# Fitting a nanobody to a charged face of a nucleotidyltransferase

The surface in question is a mostly helical patch on a nucleotidyltransferase from Bacillota, where arginines, lysines and glutamates surround a hydrophobic stretch. A nanobody covers it with its CDR loops. All structures here are modeled, so every effect on binding is a prediction rather than a measurement.

Target sequence: MAEKLINGLSKNDFYKIINVFKSYGEIIEKVLLFGSRARGDFKATSDIDLAIIFRSNCEKIYDIKDQLSEQNIIYTIDVLDYDKISNLKLKKYIDIEGKIIFLTSPEGEVIDNMNKVKDKLEDLEKAIKKLNESLSRDPSLDDIVIDATIQRFEFTYELSWKLMKVYLTYNGSLEVTSPRRAIKEAFKDGIIHQGEKWLKMLEDRNRTSHTYDEEIALEIYQNIKNEYINLFNSLLAEMKARVE

Starting nanobody: QVQLQESGGGLVMTGGSLRLSCAVSGRISDDLVVAWFRQAPGKEREFVSGMFWDVDLTYSADSVKDRFTISRDKTKNTVYLQMNSLKPEDTAVYYCAAASDPSDALGYPDKGYDYWGQGTQVTVSS

Folding the sequences together gives this model.
């Protein structure tokens, strides 16, 4: 039976490596996997190539190498201090092909890996399906359709900006603390293209506390049906492409 | 720590165009939001259009979105409001405002904006 692999590594080997980095979480900002395993053209015997970005200049790289060598991993693990790389061609390859496998907040707290991004993406897809289900019903036959659609919209919106947050934090040192900042940074990064419509959607999300007013509820419902569902679908498609 | 100075107001005929300028000085951060508000006599001040300083991402009130365009020139530290197809109901004092935290701006009336200019009068005659 085939075990799920993380860039060609068993979960056990991957978590051995991650656990070493957790011991140094106060000084490691992030770790990038690069080389053949990051590109996906690795062989079963390929080296594990890692670049560490430290929060400040430190001399811990050799301690980390020693800890990694003690993990009984059969592959050669090559570890570099990113900020001390003098070979600009190599640094450029790491910038282009590097995949974040370990990340911490400015406070030193371990931030989720790509699996958490993938989990949030699955949650978003499920939420969009449920929203589409309510949008396929005729609200003139049952006014509960509008209420259900608005409730599903609220949930889908929250998942959307939190997905942006997790992804943007994963790919950088960005502190994304609000929906407006998430929308700005997602627009800057090209995750979304219709930023003004996303800001309008934020406004309507804030108004959902007033949907006991039938005029407001109907207005928001129609915006969801005609516009916002398309924004969610576009986000889902873009994020699937980035995550694979 | 941000100062704002509006210019470009004046008298214009219905259907005409006018371009307002807001010179931004002081400590300008990537998080800055700059917006235009307006206030007609006896009415509440209302949001017109705003944008992020860092990226070319804008948001305008529905009443003006087809006629007014906000933009900025980072090299001149200036935000512009291009007003086309002007109507008498556009007559107001126009204020430039700024917020240092985008979390509080765009989508609320003036309460998220910390810095305000002196205002410039726009009068649209028939």
């Amino acid at each position: 039976m085939a075990e799920k692999l993380i860039n060609g590594l068993s979960k056990n080997d991957f978590y051995k490596i991650i656990n070493v980095f957790k011991s140094y979480g106060e000084i490691i900002e992030k770790v990038l996997l690069f080389g053949s395993r990051a590109r996906g053209d690795f062989k079963a015997t390929s080296d594990i190539d890692l670049a560490i970005i430290f929060r400040s200049n430190c001399e811990k790289i050799y301690d980390i190498k020693d800890q990694l060598s003690e993990q009984n991993i059969i592959y050669t693990i090559d570890v570099l201090d990113y900020d001390k790389i003098s070979n600009l061609k190599l640094k450029k390859y790491i910038d282009i092909e590097g995949k974040i496998i370990f990340l911490t907040s400015p406070e030193g707290e371990v931030i989720d890996n790509m699996n958490k991004v993938k989990d949030k993406l699955e949650d978003l897809e499920k939420a969009i399906k449920k929203l589409n289900e309510s949008l396929s019903r005729d609200p003139s036959l049952d006014d509960i359709v509008i209420d259900a659609t608005i409730q599903r919209f609220e949930f889908t919106y929250e998942l959307s900006w939190k997905l942006m947050k997790v992804y943007l934090t994963y790919n950088g040192s960005l502190e994304v603390t609000s929906p407006r900042r998430a929308i700005k940074e997602a627009f800057k990064d090209g995750i979304i293209h219709q930023g003004e419509k996303w800001l309008k959607m934020l406004e309507d999300r804030n108004r959902t506390s007033h949907t006991y007013d039938e005029e407001i509820a109907l207005e928001i419902y129609q915006n969801i049906k005609n516009e916002y569902i398309n924004l969610f679908n576009s986000l889902l498609a873009e994020m699937k492409a980035r995550v694979e | 720590q941000v100062q704002l100075q509006e210019s470009g107001g004046g008298l214009v005929m219905t259907g005409g165009s006018l371009r307002l300028s807001c010179a931004v000085s002081g400590r300008i951060s990537d998080d800055l939001v700059v917006a235009w508000f307006r206030q007609a006599p006896g009415k509440e001040r209302e949001f017109v259009s705003g944008m992020f300083w860092d990226v070319d991402l804008t948001y305008s009130a529905d009443s003006v979105k087809d006629r007014f365009t906000i933009s900025r020139d980072k090299t001149k530290n200036t935000v512009y409001l291009q007003m086309n197809s002007l109507k008498p109901e556009d007559t107001a004092v126009y204020y430039c405002a700024a917020a240092s935290d985008p979390s509080d701006a765009l989508g609320y009336p003036d309460k998220g904006y910390d810095y305000w200019g002196q205002g410039t009068q726009v009068t649209v005659s028939s």

Numbering runs sequentially along each chain, not by an antibody scheme. Initially, the nanobody's Asp31 and Asp54 form salt bridges with the target's basic cluster of Arg181, Lys184 and Lys188. Its Phe52, Val55, Leu57 and Tyr59 lie along the target from Lys184 to Lys200, while the CDR3 backbone hydrogen-bonds to target Arg180.

Every replacement is in the nanobody, and each mutant is built on and compared with the running best, at first the starting design.

## 1. S103L

Is S103L predicted to enhance affinity, reduce it or be neutral?

Result: Strongly affinity-reducing.

Ser103 in CDR3 hydrogen-bonds through its backbone to target Arg180. With leucine, the model finds no reliable binding arrangement. Leucine has the same backbone groups, so its bulk may be what keeps the loop from settling.

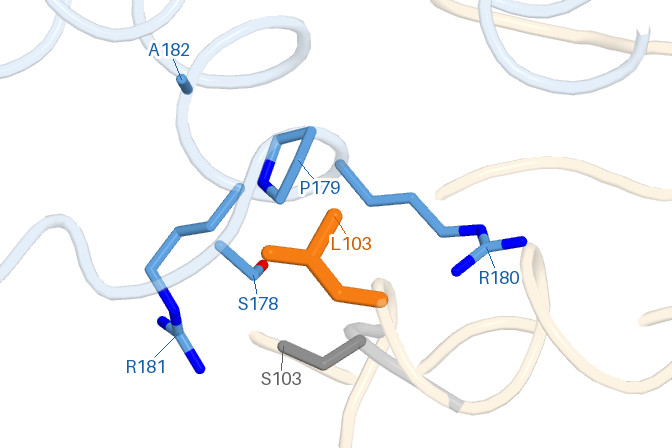
S103L overlaid on the earlier pose near Ser178 and Arg180, with the old side chain gray, the new one orange and target residues blue. In every panel, a dashed line is a polar contact in that particular model; the description keeps to bonds found in a majority of the models.

## 2. V55Q

True or false: V55Q strengthens predicted binding.

Result: False; predicted binding gets much weaker.

Val55 in CDR2 rests against target Phe187 and Lys188, and the mutant cannot be placed with confidence. An aromatic ring and a lysine's hydrocarbon stem probably suit compact, nonpolar valine better than a flexible amide.

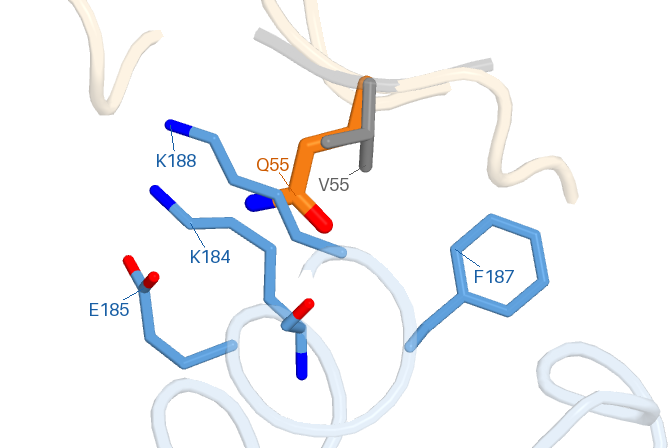
V55Q overlaid on the earlier pose beside target Phe187 and Lys188.

## 3. P102E

A basic question: what does P102E do to predicted affinity?

Result: Raises it greatly.

Pro102 in CDR3 only grazes target Arg180 and Arg181, and glutamate makes no lasting contact here, so contacts do not explain the gain. Removing proline may free the backbone, and negative charge may suit the basic surroundings. P102E joins the running best.

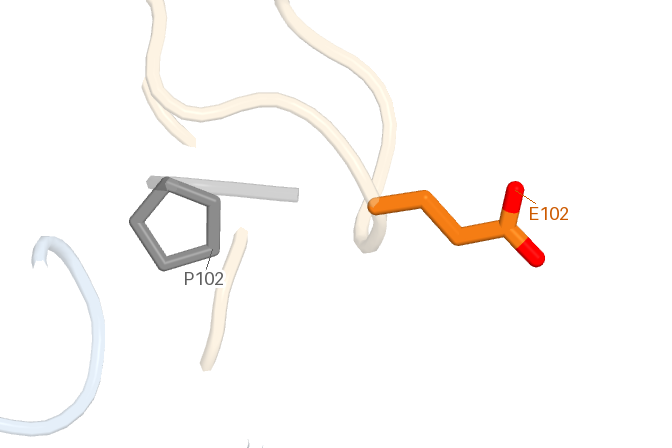
P102E with the old binder overlaid on the new pose and no target residue near enough to draw.

## 4. D31L

Which way does predicted affinity move with D31L?

Result: Sharply downward.

Asp31 in CDR1 forms salt bridges with target Arg181 and Lys184, whereas leucine finds no stable partner. The nanobody's Asp54 also loses its bridge to Lys188, and its Leu32 now meets Arg180 and Lys184. This wider rearrangement may matter more than the missing charge.

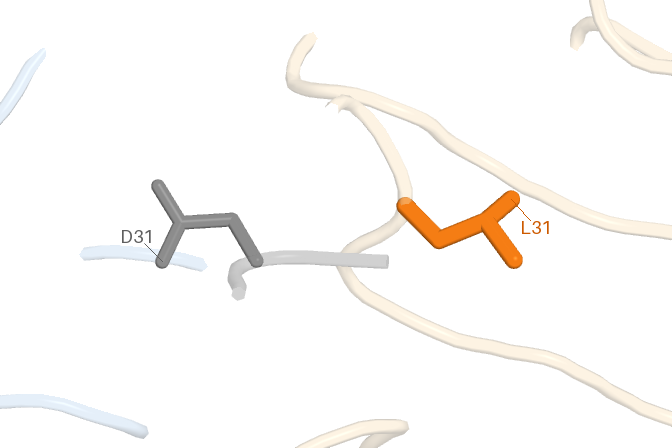
D31L with the old binder overlaid on the new pose and no target residue near enough to draw.

## 5. D54S+S103L+D104K

How would you classify the predicted effect of D54S+S103L+D104K?

Result: Strongly affinity-reducing.

No dependable complex emerges. Serine cannot reproduce Asp54's salt bridges to target Lys184 and Lys188, and lysine brings positive charge to where Asp104 meets target Pro179 and Arg180. Both look unfavorable, but S103L alone is already damaging enough to account for the outcome.

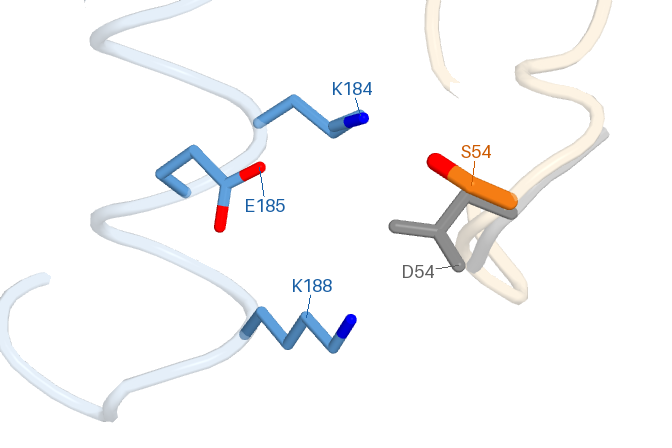
D54S overlaid on the earlier pose near target Lys184, Glu185 and Lys188.

## 6. D30E+D31W+T58K

True or false: D30E+D31W+T58K improves modeled binding.

Result: False; modeled binding is essentially unchanged.

Glu30 keeps the backbone hydrogen bond to target Lys184 but approaches the like-charged Glu185. Trp31 trades salt bridges for packing against target Glu175, Arg181, Lys184 and Glu185, which may compensate. Position 58 stays peripheral. The running best stands.

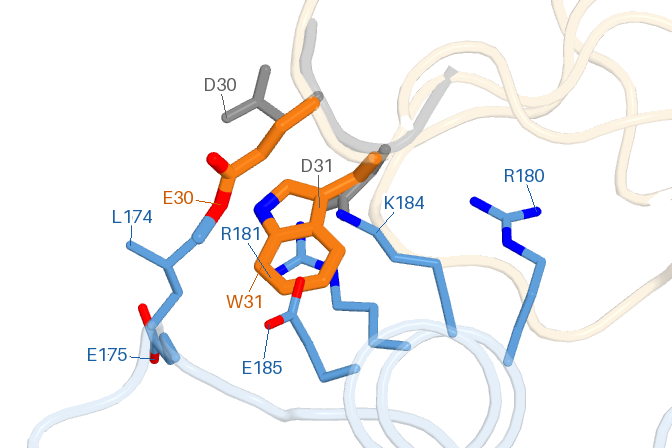
D31W and D30E near target Glu175, Arg181, Lys184 and Glu185.

## 7. D31G+D54I+D56L

What does D31G+D54I+D56L do to expected affinity?

Result: Reduces it greatly.

The model no longer settles on a pose. Asp56 only brushes target Phe187, but Asp31 and Asp54 both pair with the basic cluster. Removing so much complementary charge is a plausible cause, though no single replacement can be blamed.

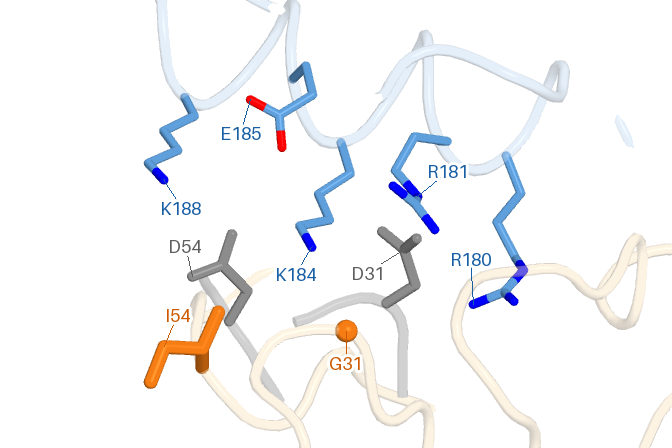
D31G and D54I near target Arg181, Lys184 and Lys188.

## 8. D30Y

In which direction does D30Y move predicted affinity?

Result: Nowhere; it stays about level.

Tyrosine keeps the backbone hydrogen bond to target Lys184 and adds packing on Leu174. The nanobody's Asp101 gains a salt bridge to Lys184 while its Val55 loses contact there. Position 30 seems to work mainly through its backbone, and Asp30 stays.

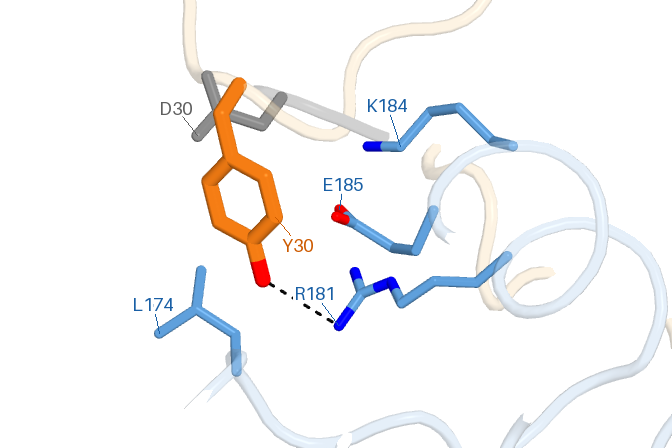
D30Y beside target Leu174 and Lys184.

## 9. D31Q+S103G+A105S

Is D31Q+S103G+A105S expected to be affinity-enhancing, affinity-reducing or neutral?

Result: Affinity-enhancing.

Gln31 gives up the aspartate's salt bridges, while nanobody Asp101 gains one with target Lys184. Gly103 hydrogen-bonds through its backbone to target Ser178 and to the backbone of Arg180, and Ser105 keeps alanine's backbone bond to Arg180. Glycine may let CDR3 fit more closely, although its contribution is not isolated. All three replacements carry forward.

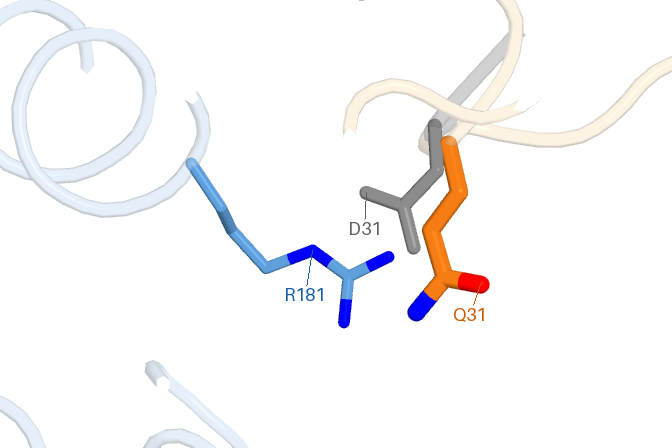
D31Q near target Arg181, with the old binder overlaid on the new pose.

## 10. Q31D

True or false: Q31D tightens predicted binding.

Result: False; the prediction hardly changes.

The restored aspartate only skims target Arg181 and Lys184, without recovering its salt bridges. This suggests that the preceding gain comes from the CDR3 replacements. Gln31 stays.

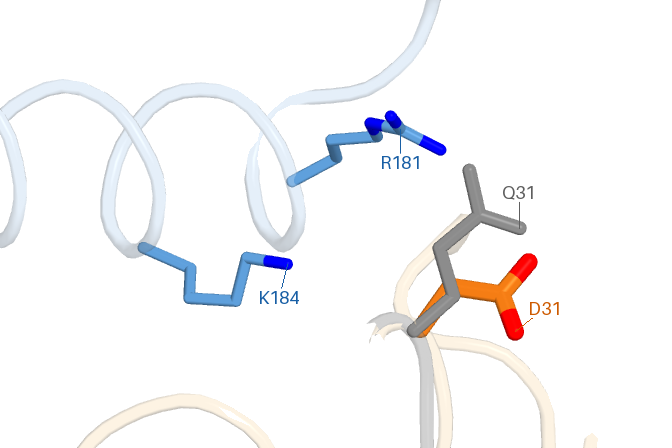
Q31D near target Arg181 and Lys184.

## 11. T58V

And what does T58V do to computed affinity?

Result: Leaves it about the same.

Thr58 in CDR2 hydrogen-bonds to target Glu196. Valine has a similar shape but no hydroxyl, and makes only glancing contact. That bond appears to be worth little, perhaps because water can replace it. Thr58 is retained.

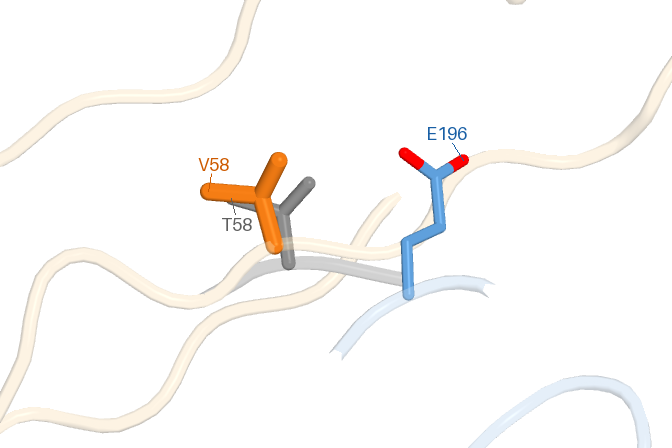
T58V beside target Glu196.

## 12. D30G+D101Q

Where does predicted affinity go with D30G+D101Q?

Result: Downward.

Asp101 forms salt bridges with target Arg181 and Lys184, while neutral glutamine holds no steady contact. Its neighbors Ser100 and Glu102 lose their backbone bonds to target Arg180, and Gly30 loses the one to Lys184. Asp101 probably anchors CDR3, but the glycine may share the blame.

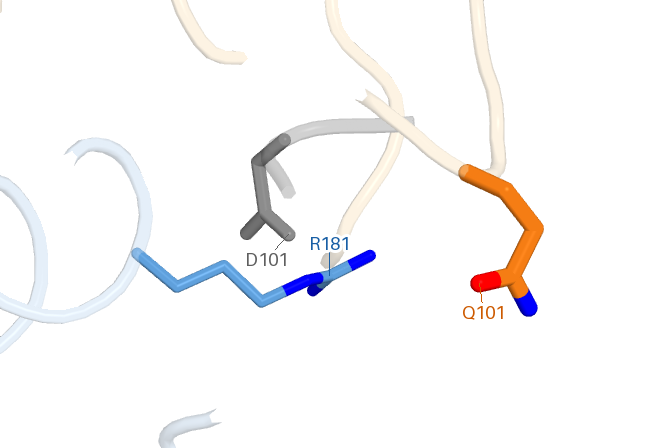
D101Q near target Arg181, with the old binder overlaid on the new pose.

## 13. G103E+D104E

Classify G103E+D104E by its predicted effect on affinity.

Result: Affinity-reducing.

Glu103 loses glycine's hydrogen bonds to target Ser178 and Arg180. Glu104 still rests on target Pro179 but drops the backbone bond to Asn206, and nanobody Ser100 and Asp101 also release Arg180. Even beside arginines, acidic side chains apparently cannot make up for a poorer backbone fit.

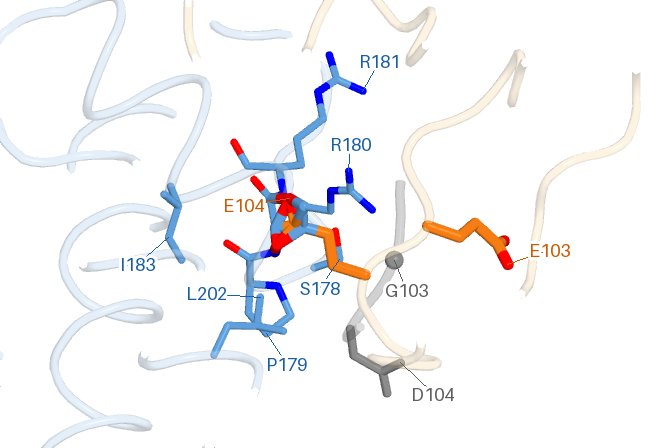
D104E and G103E near target Ser178, Pro179 and Arg180.

## 14. D30N+G103L

True or false: D30N+G103L strengthens modeled binding.

Result: False; modeled binding gets much weaker.

Asn30 preserves the backbone bond to target Lys184. Leu103 leans on target Arg180 but loses glycine's hydrogen bonds, and nanobody Asp101 loses its salt bridge to Arg181. Given S103L, bulk at 103 is the likelier cause.

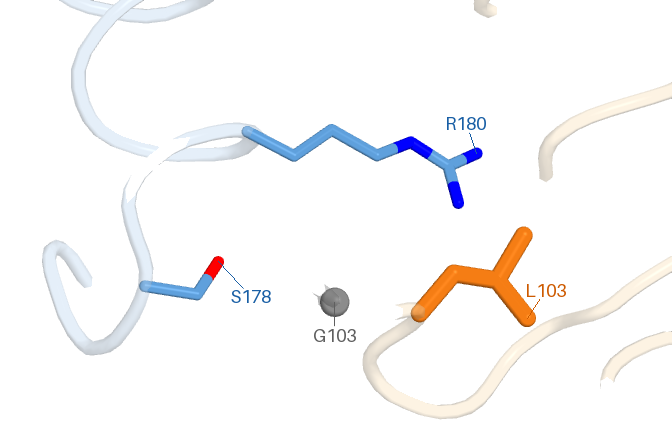
G103L beside target Ser178 and Arg180.

## 15. L106F+G107T

What happens to predicted affinity with L106F+G107T?

Result: It rises.

Leu106 in CDR3 touches target Leu199, Leu202 and Glu203. Phenylalanine keeps Leu199, reaches Arg180 and makes a backbone hydrogen bond to Glu203. Where Gly107 hardly meets the target, threonine packs against Glu203 and hydrogen-bonds to it. A ring beside arginine and a hydroxyl beside glutamate are both sensible pairings, and either could contribute. Both enter the running best.

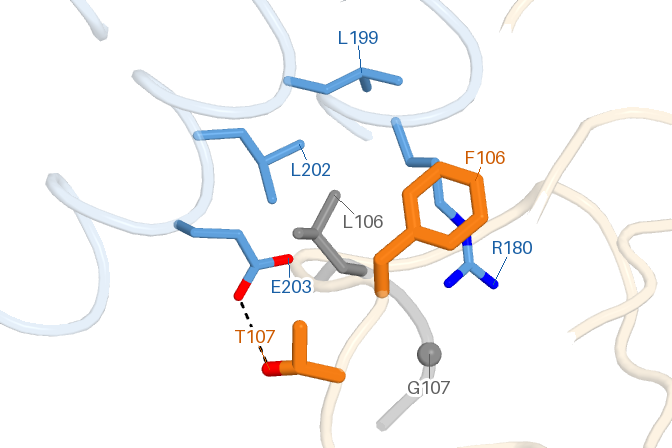
L106F and G107T near target Arg180, Leu199 and Glu203.

## 16. F52W+T107N

Which direction does expected affinity take with F52W+T107N?

Result: Steeply downward.

Trp52 touches the same target residues as phenylalanine: Arg180, Lys184 and Leu199. Asn107 keeps the hydrogen bond to Glu203 but loses the packing, and nanobody Asp54 no longer packs against Lys184 or Lys188. The larger ring may displace its neighbors, though these modest contact changes do not fully explain the drop.

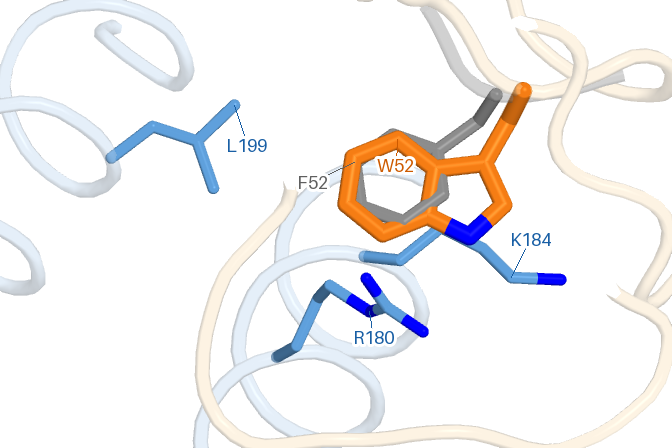
F52W among target Arg180, Lys184 and Leu199.

## 17. F52N+T58R

Is F52N+T58R predicted to be affinity-enhancing, affinity-reducing or neutral?

Result: Affinity-reducing.

Small, polar Asn52 keeps contact with target Lys184 but no longer reaches Arg180 or Leu199. Arg58 remains at the margin, near target Glu196. Since position 58 tolerates other replacements, losing the ring is the more likely cause.

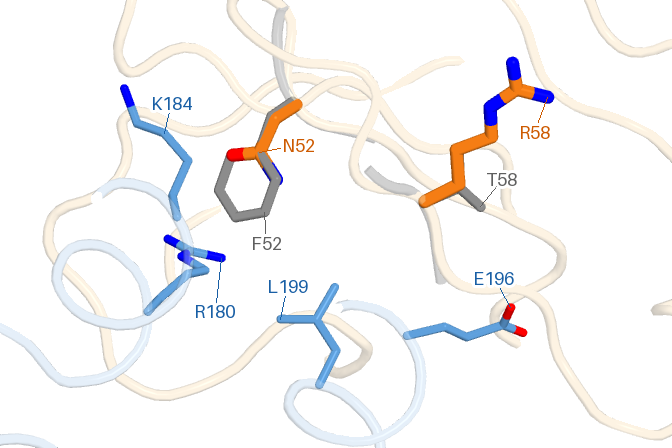
F52N and T58R near target Arg180, Lys184, Glu196 and Leu199.

## The best design and what this target wants

The best design is mutant 15, carrying D31Q+P102E+S103G+A105S+L106F+G107T. It is predicted to bind far better than the start, with a confidently modeled interface.

Final nanobody: QVQLQESGGGLVMTGGSLRLSCAVSGRISDQLVVAWFRQAPGKEREFVSGMFWDVDLTYSADSVKDRFTISRDKTKNTVYLQMNSLKPEDTAVYYCAAASDEGDSFTYPDKGYDYWGQGTQVTVSS

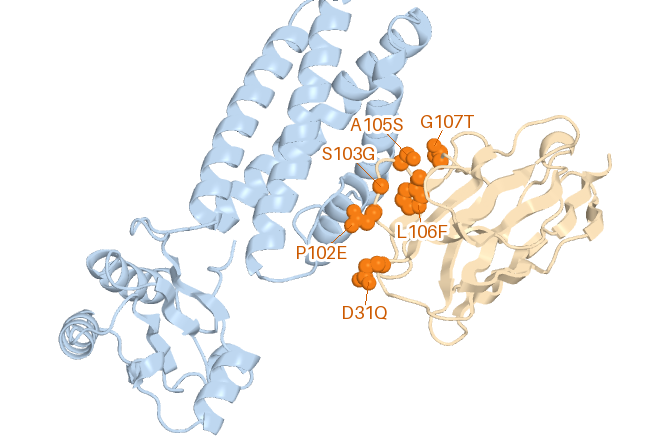
The final complex, with the target pale blue, the nanobody pale orange and side chains that differ from the start as orange spheres.

The predictions favor a CDR3 whose backbone closely follows target Ser178 to Arg181, with nanobody residues 100 to 103 and 105 all hydrogen-bonding to Arg180. Glycine suits position 103. Acidic side chains suit the target's basic cluster: Asp54 pairs with Lys184 and Lys188, Asp101 with Arg181 and Lys184, and Glu102, in the final model, with Arg181.

Around target Phe187 and Leu199, the models favor nonpolar packing from the nanobody's Phe52, Val55, Leu57 and Phe106, with Tyr59 alongside and Thr107 hydrogen-bonding to target Glu203. Nanobody positions 30 and 58 appear tolerant, and 31 accepts glutamine or aspartate.

The predictions argue against bulk at 103, glutamine at 55 and leucine at 31. Less certainly, since these changes come only in combinations, they disfavor neutralizing Asp54 or Asp101 and making Phe52 either larger or smaller.